The target was a NucA/NucB deoxyribonuclease domain-containing protein from Streptomyces.

Target sequence: MRLPGFAPTFSLSHTDPKVNESATHIADAQRAITGHPGASTPLHRITDERTISKHRSAMCGRSHAPSGKDCDEYPFAATKEGGNPRRGSIRVISAGDNRTADALLGSCYKSQRVLNSDAYYVHIK

Starting minibinder sequence: MLSSDEDKALARELLRKMREIKRSDLSIEEKLERLYRLFRSSPVPFDEAFDRRIKESIEALAQ

This is the structural model for those sequences.
Amino acid sequence: MRLPGFAPTFSLSHTDPKVNESATHIADAQRAITGHPGASTPLHRITDERTISKHRSAMCGRSHAPSGKDCDEYPFAATKEGGNPRRGSIRVISAGDNRTADALLGSCYKSQRVLNSDAYYVHIK
Amino acid sequence: MLSSDEDKALARELLRKMREIKRSDLSIEEKLERLYRLFRSSPVPFDEAFDRRIKESIEALAQ
């Protein structure tokens, strides 16, 4: 089914204090959402900023996070699978944690050469 | 886009190695695996247009 090297994996550690809230939210969401998106089935990156903004609004647009916190969403807004309230999860987490995880995801897209519409997996270790 | 002479040289070397794999007697599945591995390990800086071109070239083997 899957060939080695076809779809890369973005990994976060739930024991890394810099990203433990993001990693915990993703693990919980992967377990709770039908089809286990990113774990059992891949996510697909999108780069269109208008679509990403619509995904954020659909999930977190009515959420009020306190100062120092962000509304985090999974699947990520920058995916085809994001922006669907019936198949997604939101959680208020530390803004610093969220921003660190977002930066690591962006770095993964570059280092693993994940382009628009490309598939990838997410693994919490 | 790739802009420096060094980046262009790295891109040419990547393309050369890809041609060697494509011309080999390996199965299509083995060619695809080696091409994706070569591409992800390449020192060529990330560039959307170039990377898309490379991926399209690899995917063409699967048709």

All structures and binding effects described here were computational predictions, and none was measured experimentally.

In the first trial, the phenylalanine 39 to aspartate variant, modelled in complex with the target, was seemingly a much weaker binder than the parent sequence (the best design up to that point). Phe39, in helix 2 of the binder, had packed against target Arg113 and hydrogen-bonded to it through the backbone. The variant could not be placed reliably on the target. Although aspartate can pair with arginine, a nonpolar surface for the arginine to lie against probably mattered more here.

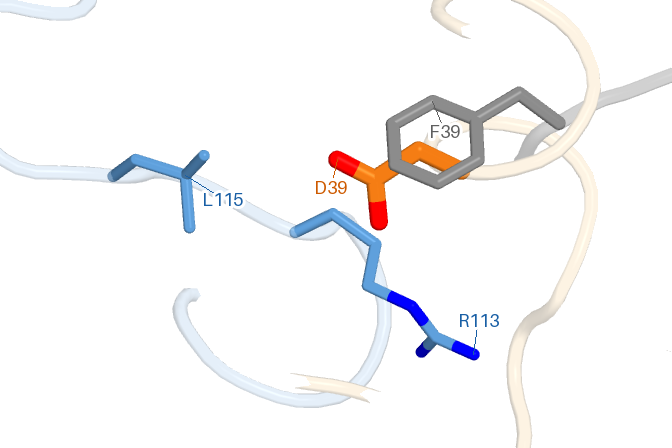
Phenylalanine 39 to aspartate beside target Arg113 and Leu115, with the old side chain in gray, the new one in orange and target residues in blue. Only one of the repeated predictions is pictured each time, with dashes for its possible hydrogen bonds; a bond that most other predictions lack is treated as absent in the text.

Changing lysine 55 to asparagine weakened predicted binding. From helix 3, the lysine had packed on target Arg113 and Leu115, hydrogen-bonded to the Arg113 backbone and formed a salt bridge with Asp118. No dependable binding mode emerged for the variant. Short, neutral and polar, asparagine presumably offered neither the salt bridge nor nonpolar packing to make up for it.

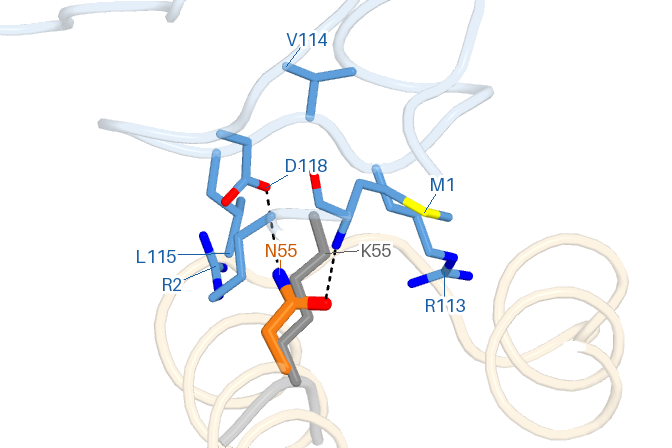
Lysine 55 to asparagine, with target Arg113, Leu115 and Asp118.

Once glutamate 48 was changed to arginine, the binder was predicted to grip the target more loosely than the parent sequence did. This helix 3 glutamate had only grazed target Leu115, so its contacts did not explain the uncertain placement of the variant. Added positive charge may have been unfavorable near a surface bearing Lys110 and Arg113.

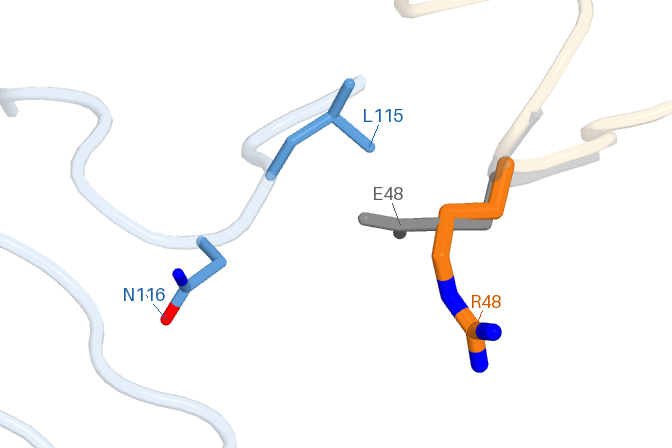
Glutamate 48 to arginine, with target Leu115 and Asn116.

The glutamate 33 to aspartate variant seemed no different as a binder when modelled with the target. Glu33, in helix 2, had made no persistent contact, and the shorter acid only brushed target Phe6. Binder Lys55 ceased to pack on target Leu115, at no evident cost.

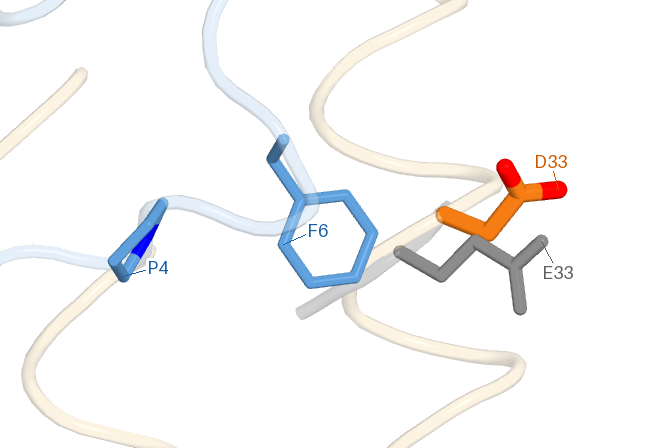
Glutamate 33 to aspartate, with target Pro4 and Phe6.

Substituting arginine 52 to lysine left computed binding essentially as it was. Both side chains made only glancing contact from helix 3 with target Leu115, and the positive charge was conserved. Elsewhere, binder Arg40 lost its hydrogen bond to the backbone of target Gln112, which therefore appeared dispensable.

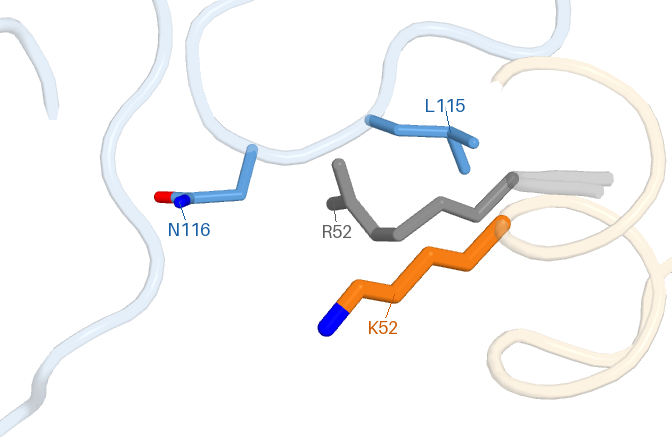
Arginine 52 to lysine, with target Leu115 and Asn116.

With phenylalanine 46 changed to methionine, the binder was expected to hold the target about as tightly as before. In the loop between helices 2 and 3, Phe46 had packed on target Lys110 and Leu115, whereas methionine packed on Arg113 and Leu115. Binder Tyr36 gained contact with target Gly5, and binder Arg52 gained a hydrogen bond to the Asn116 backbone and a salt bridge with Asp118. A long, flexible, nonpolar side chain could apparently stand in for the ring, but the added contacts brought no net benefit.

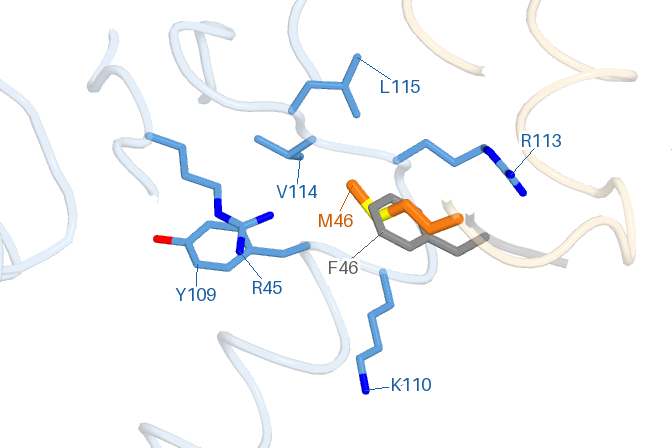
Phenylalanine 46 to methionine, with target Lys110, Arg113 and Leu115.

Modelled in the complex, the aspartate 51 to glutamate variant appeared to be a weaker binder. Asp51, in helix 3, had formed a salt bridge with target Arg113 and packed against it and Leu115. The variant had no well-defined position on the target. Because the charge was unchanged, the extra methylene group probably spoiled the geometry of a closely fitted ion pair.

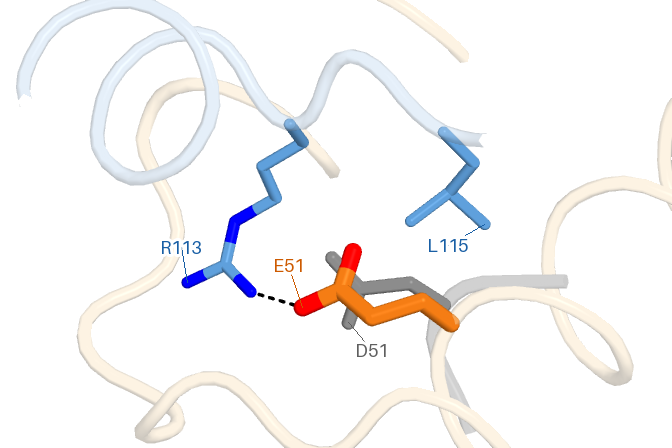
Aspartate 51 to glutamate, with target Arg113 and Leu115.

The substitution of glutamate 33 to phenylalanine had no appreciable effect on predicted binding. Where the glutamate had lacked a steady partner, the new ring made only marginal contact with target Phe6, apparently too little for useful aromatic packing.

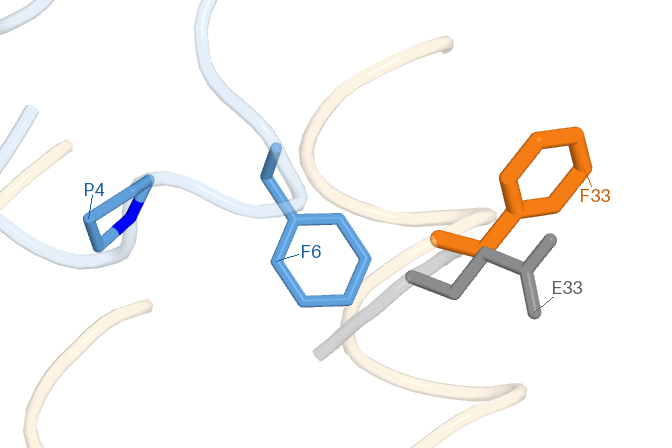
Glutamate 33 to phenylalanine, with target Pro4 and Phe6.

After glutamate 33 was changed to leucine, the modelled grip was again about as tight as that of the parent sequence. Unlike glutamate, leucine packed on target Phe6, although binder Lys55 lost its packing on target Leu115. Position 33 thus tolerated acidic, aromatic and aliphatic side chains, as would suit a site at the rim of the interface.

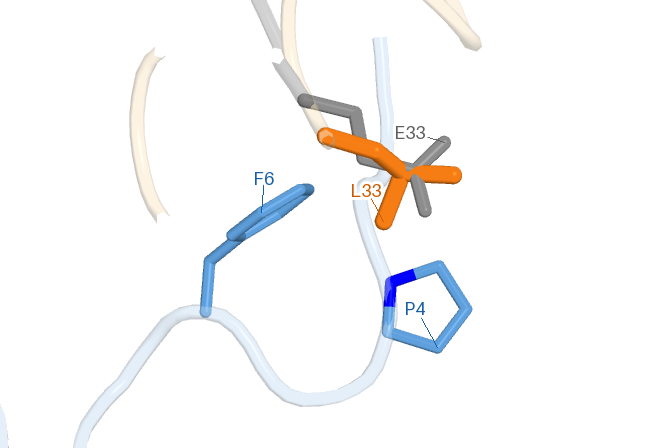
Glutamate 33 to leucine, with target Pro4 and Phe6.

The arginine 40 to glutamate variant was, in the modelled complex, seemingly a weaker binder. Arg40 had reached from helix 2 to hydrogen-bond with the backbone of target Phe6 and Gln112 and to pack on Pro8. The variant's placement was unreliable. Arginine donates hydrogen bonds to backbone carbonyls, which a shorter, negatively charged glutamate cannot do, and this likely accounted for the decline.

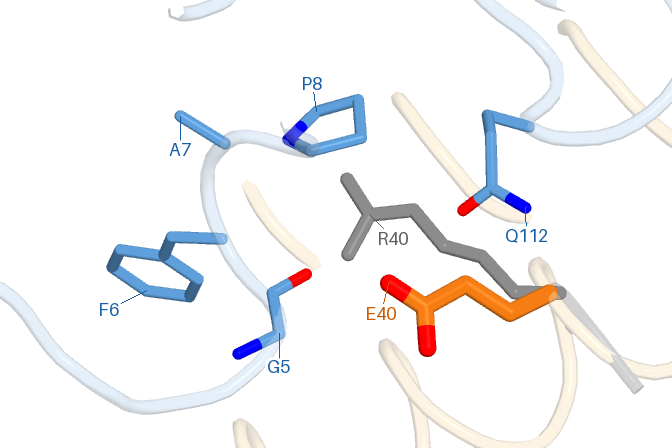
Arginine 40 to glutamate, with the variant laid onto the earlier design's pose beside target Phe6, Pro8 and Gln112.

Together, leucine 35 to isoleucine and lysine 55 to leucine weakened computed binding. Leu35, in helix 2, had no lasting target contact, while Lys55 had engaged target Arg113, Leu115 and Asp118. No convincing complex was obtained. The loss of the lysine's polar bonds or a disturbance of the helix by β-branched isoleucine could have been responsible, and the trial did not separate them.

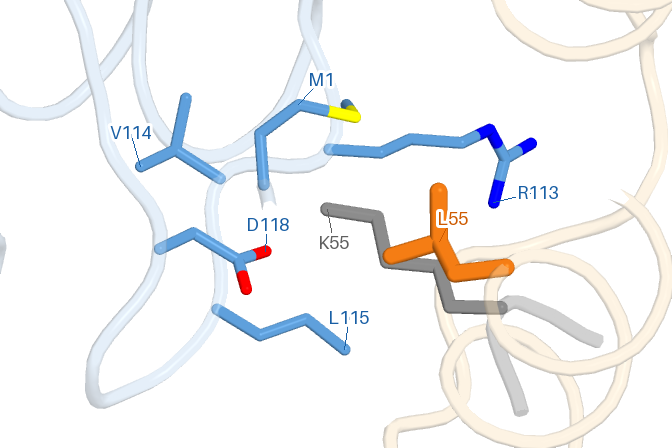
Lysine 55 to leucine, with target Arg113, Leu115 and Asp118.

Once glutamate 33 to valine and phenylalanine 39 to leucine were introduced, the binder was predicted to grip the target more tightly than the parent sequence did. Val33 packed on target Phe6, which the glutamate had not done. Leu39 kept the packing on target Arg113, although the backbone hydrogen bond at this position was not seen, nor was that from binder Arg40 to target Gln112. The site beside Arg113 evidently accepted a nonpolar side chain without a ring. Neither substitution was tested alone, so the gain belonged to the pair, and both were carried forward.

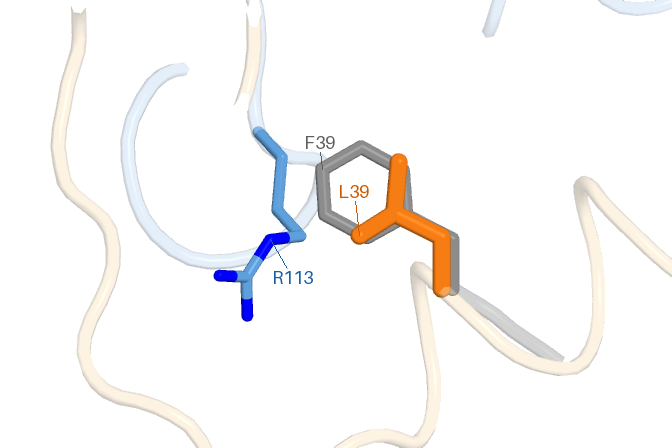
Phenylalanine 39 to leucine, with target Arg113.

The variant combining phenylalanine 46 to leucine with lysine 55 to leucine was modelled as a far weaker binder than this new parent sequence. Phe46 had covered target Lys110, Arg113 and Leu115, and Lys55 had packed on Leu115 and bonded to Asp118 and the Arg113 backbone. The variant found no reliable position. Leucine at 46 may have lacked the reach of phenylalanine or methionine, but its effect could not be disentangled from that at 55.

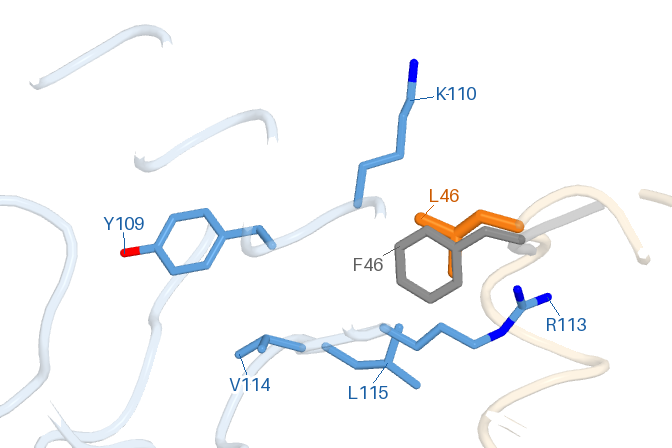
Phenylalanine 46 to leucine, with target Lys110, Arg113 and Leu115.

Arginine 40 to glutamate, repeated in the current parent sequence, greatly weakened predicted binding. Here the arginine had hydrogen-bonded to the backbone of target Phe6 and packed on Pro8, and the variant again could not be placed with confidence. The arginine thus seemed important even without its bond to Gln112.

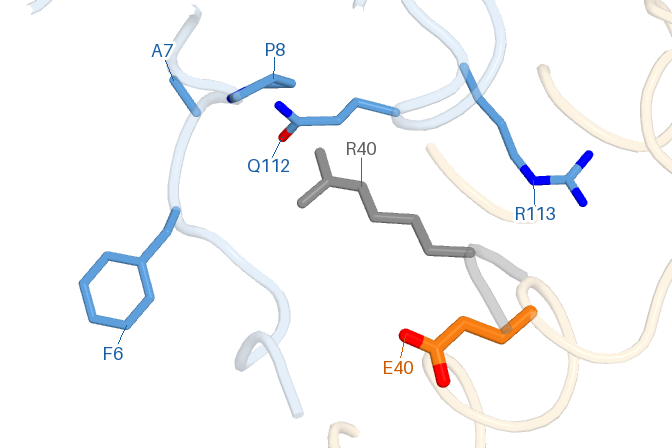
Arginine 40 to glutamate, with target Phe6, Pro8 and Gln112.

With tyrosine 36 changed to valine, the binder was expected to hold the target more tightly. The helix 2 tyrosine had packed on target Phe6, and valine packed on both Leu3 and Phe6, as binder Lys55 now also did. The hydrogen bond from binder Arg40 moved from the backbone of target Phe6 to that of Gly5, and binder Val33 lost contact with Phe6. Removing the bulky ring probably let the target's N-terminal segment settle between helices 2 and 3. Val36 was retained in the parent sequence.

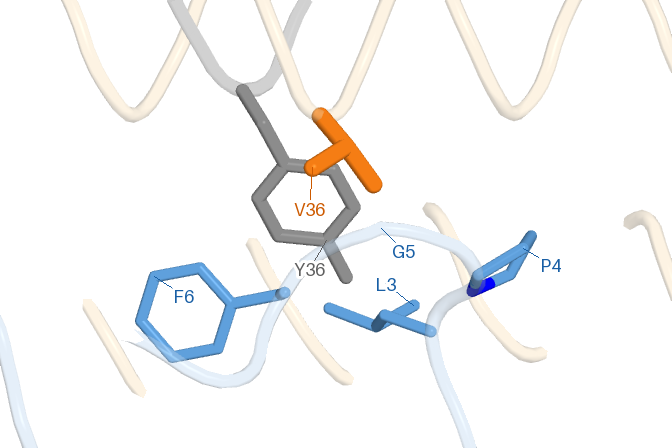
Tyrosine 36 to valine, with target Leu3 and Phe6.

The lysine 55 to leucine variant, now modelled with no accompanying substitution, was seemingly a stronger binder. Leucine gave up the lysine's bonds to target Asp118 and the Arg113 backbone and its contacts with Leu3 and Phe6, packing instead on Met1 as well as Leu115. Binder Leu32 and Val33 gained packing on target Phe6, and Val36 on Met1. Binder Arg40 lost its bond to target Gly5 and its packing on Phe6, and binder Ile58 left target Leu3. A nonpolar cluster around Met1 apparently outweighed these losses. The earlier trials containing Leu55 had each included a second substitution and still had Tyr36, and either difference could explain the contrast. Leu55 was carried forward.

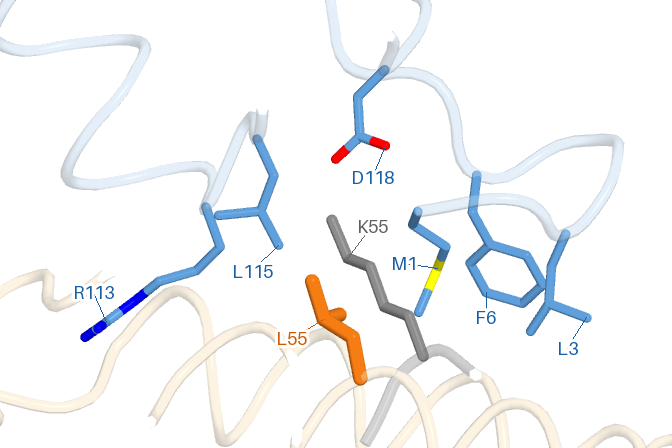
Lysine 55 to leucine, with target Met1, Leu3, Phe6, Arg113, Leu115 and Asp118.

Changing glutamate 59 to leucine sharply weakened computed binding. Glu59, in helix 3, had hydrogen-bonded to the backbone of target Arg2 and packed on Arg2 and Leu3. The variant yielded no trustworthy binding mode. Leucine cannot accept a hydrogen bond through its side chain, so the substitution may have released an anchor for the target's N-terminus, while also removing a charge complementary to Arg2.

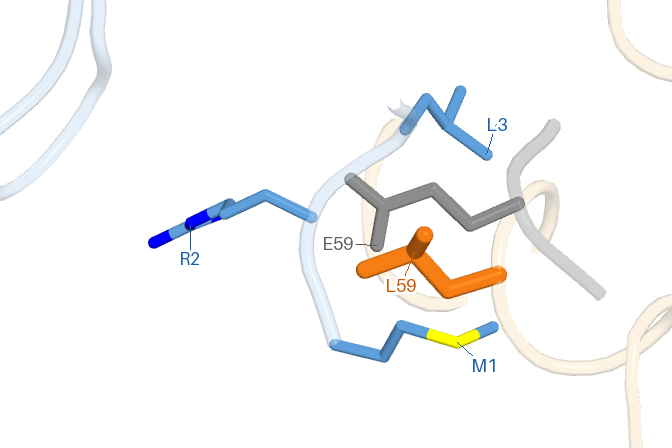
Glutamate 59 to leucine, with target Met1, Arg2 and Leu3.

Once leucine 55 was changed to phenylalanine, the binder was predicted to grip more loosely than the parent sequence. The ring kept the leucine's contacts with target Met1 and Leu115 and added packing on Arg113. The contacts alone did not explain the decline, though the larger, flatter side chain may have fitted the space less well.

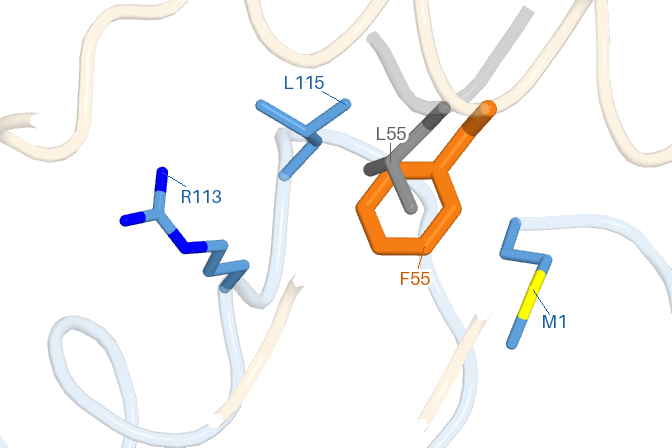
Leucine 55 to phenylalanine, with target Met1, Arg113 and Leu115.

The best design overall carried glutamate 33 to valine, tyrosine 36 to valine, phenylalanine 39 to leucine and lysine 55 to leucine. Its interface was confidently modelled, and it was predicted to bind far better than the starting design.

Final sequence: MLSSDEDKALARELLRKMREIKRSDLSIEEKLVRLVRLLRSSPVPFDEAFDRRILESIEALAQ

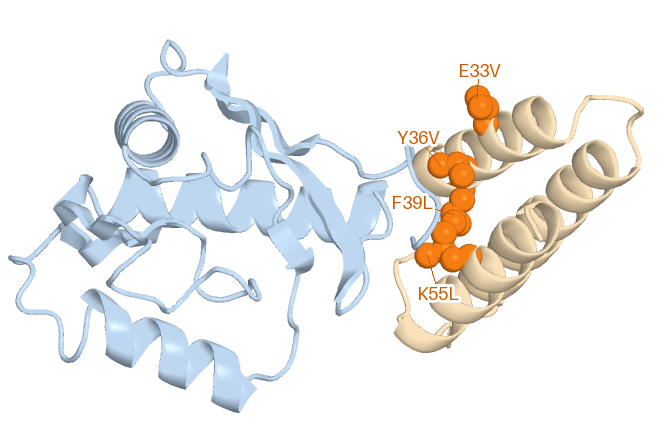
The whole final complex, with the target in pale blue, the binder in pale orange and the side chains that differ from the start as orange spheres.

The predictions favored a binder that engaged both the target's Arg113–Leu115 loop and its N-terminal segment. Target Arg113 was held by a salt bridge from binder Asp51, by backbone hydrogen bonds from Leu39, Ser42 and Val44, and by nonpolar packing from positions 39 and 46. Leucine or phenylalanine served at 39, and phenylalanine or methionine at 46, which also covered target Leu115. Target Met1 and Phe6 were best met by aliphatic side chains, with Leu32, Val33 and Val36 on Phe6, and Val36 and Leu55 on Met1, although position 33 was permissive and Leu55 helped only in the Val36 background. The target's exposed backbone called for polar partners, namely Arg40 for Phe6 and Gln112, and Glu59 for Arg2.

The predictions disfavored an acid at binder position 39 or 40, a longer acid at 51, arginine at 48, asparagine at 55 and leucine at 59. Aromatic bulk at 36 and 55 fared worse than valine and leucine, respectively, and additional contacts were not in themselves a sign of stronger predicted binding.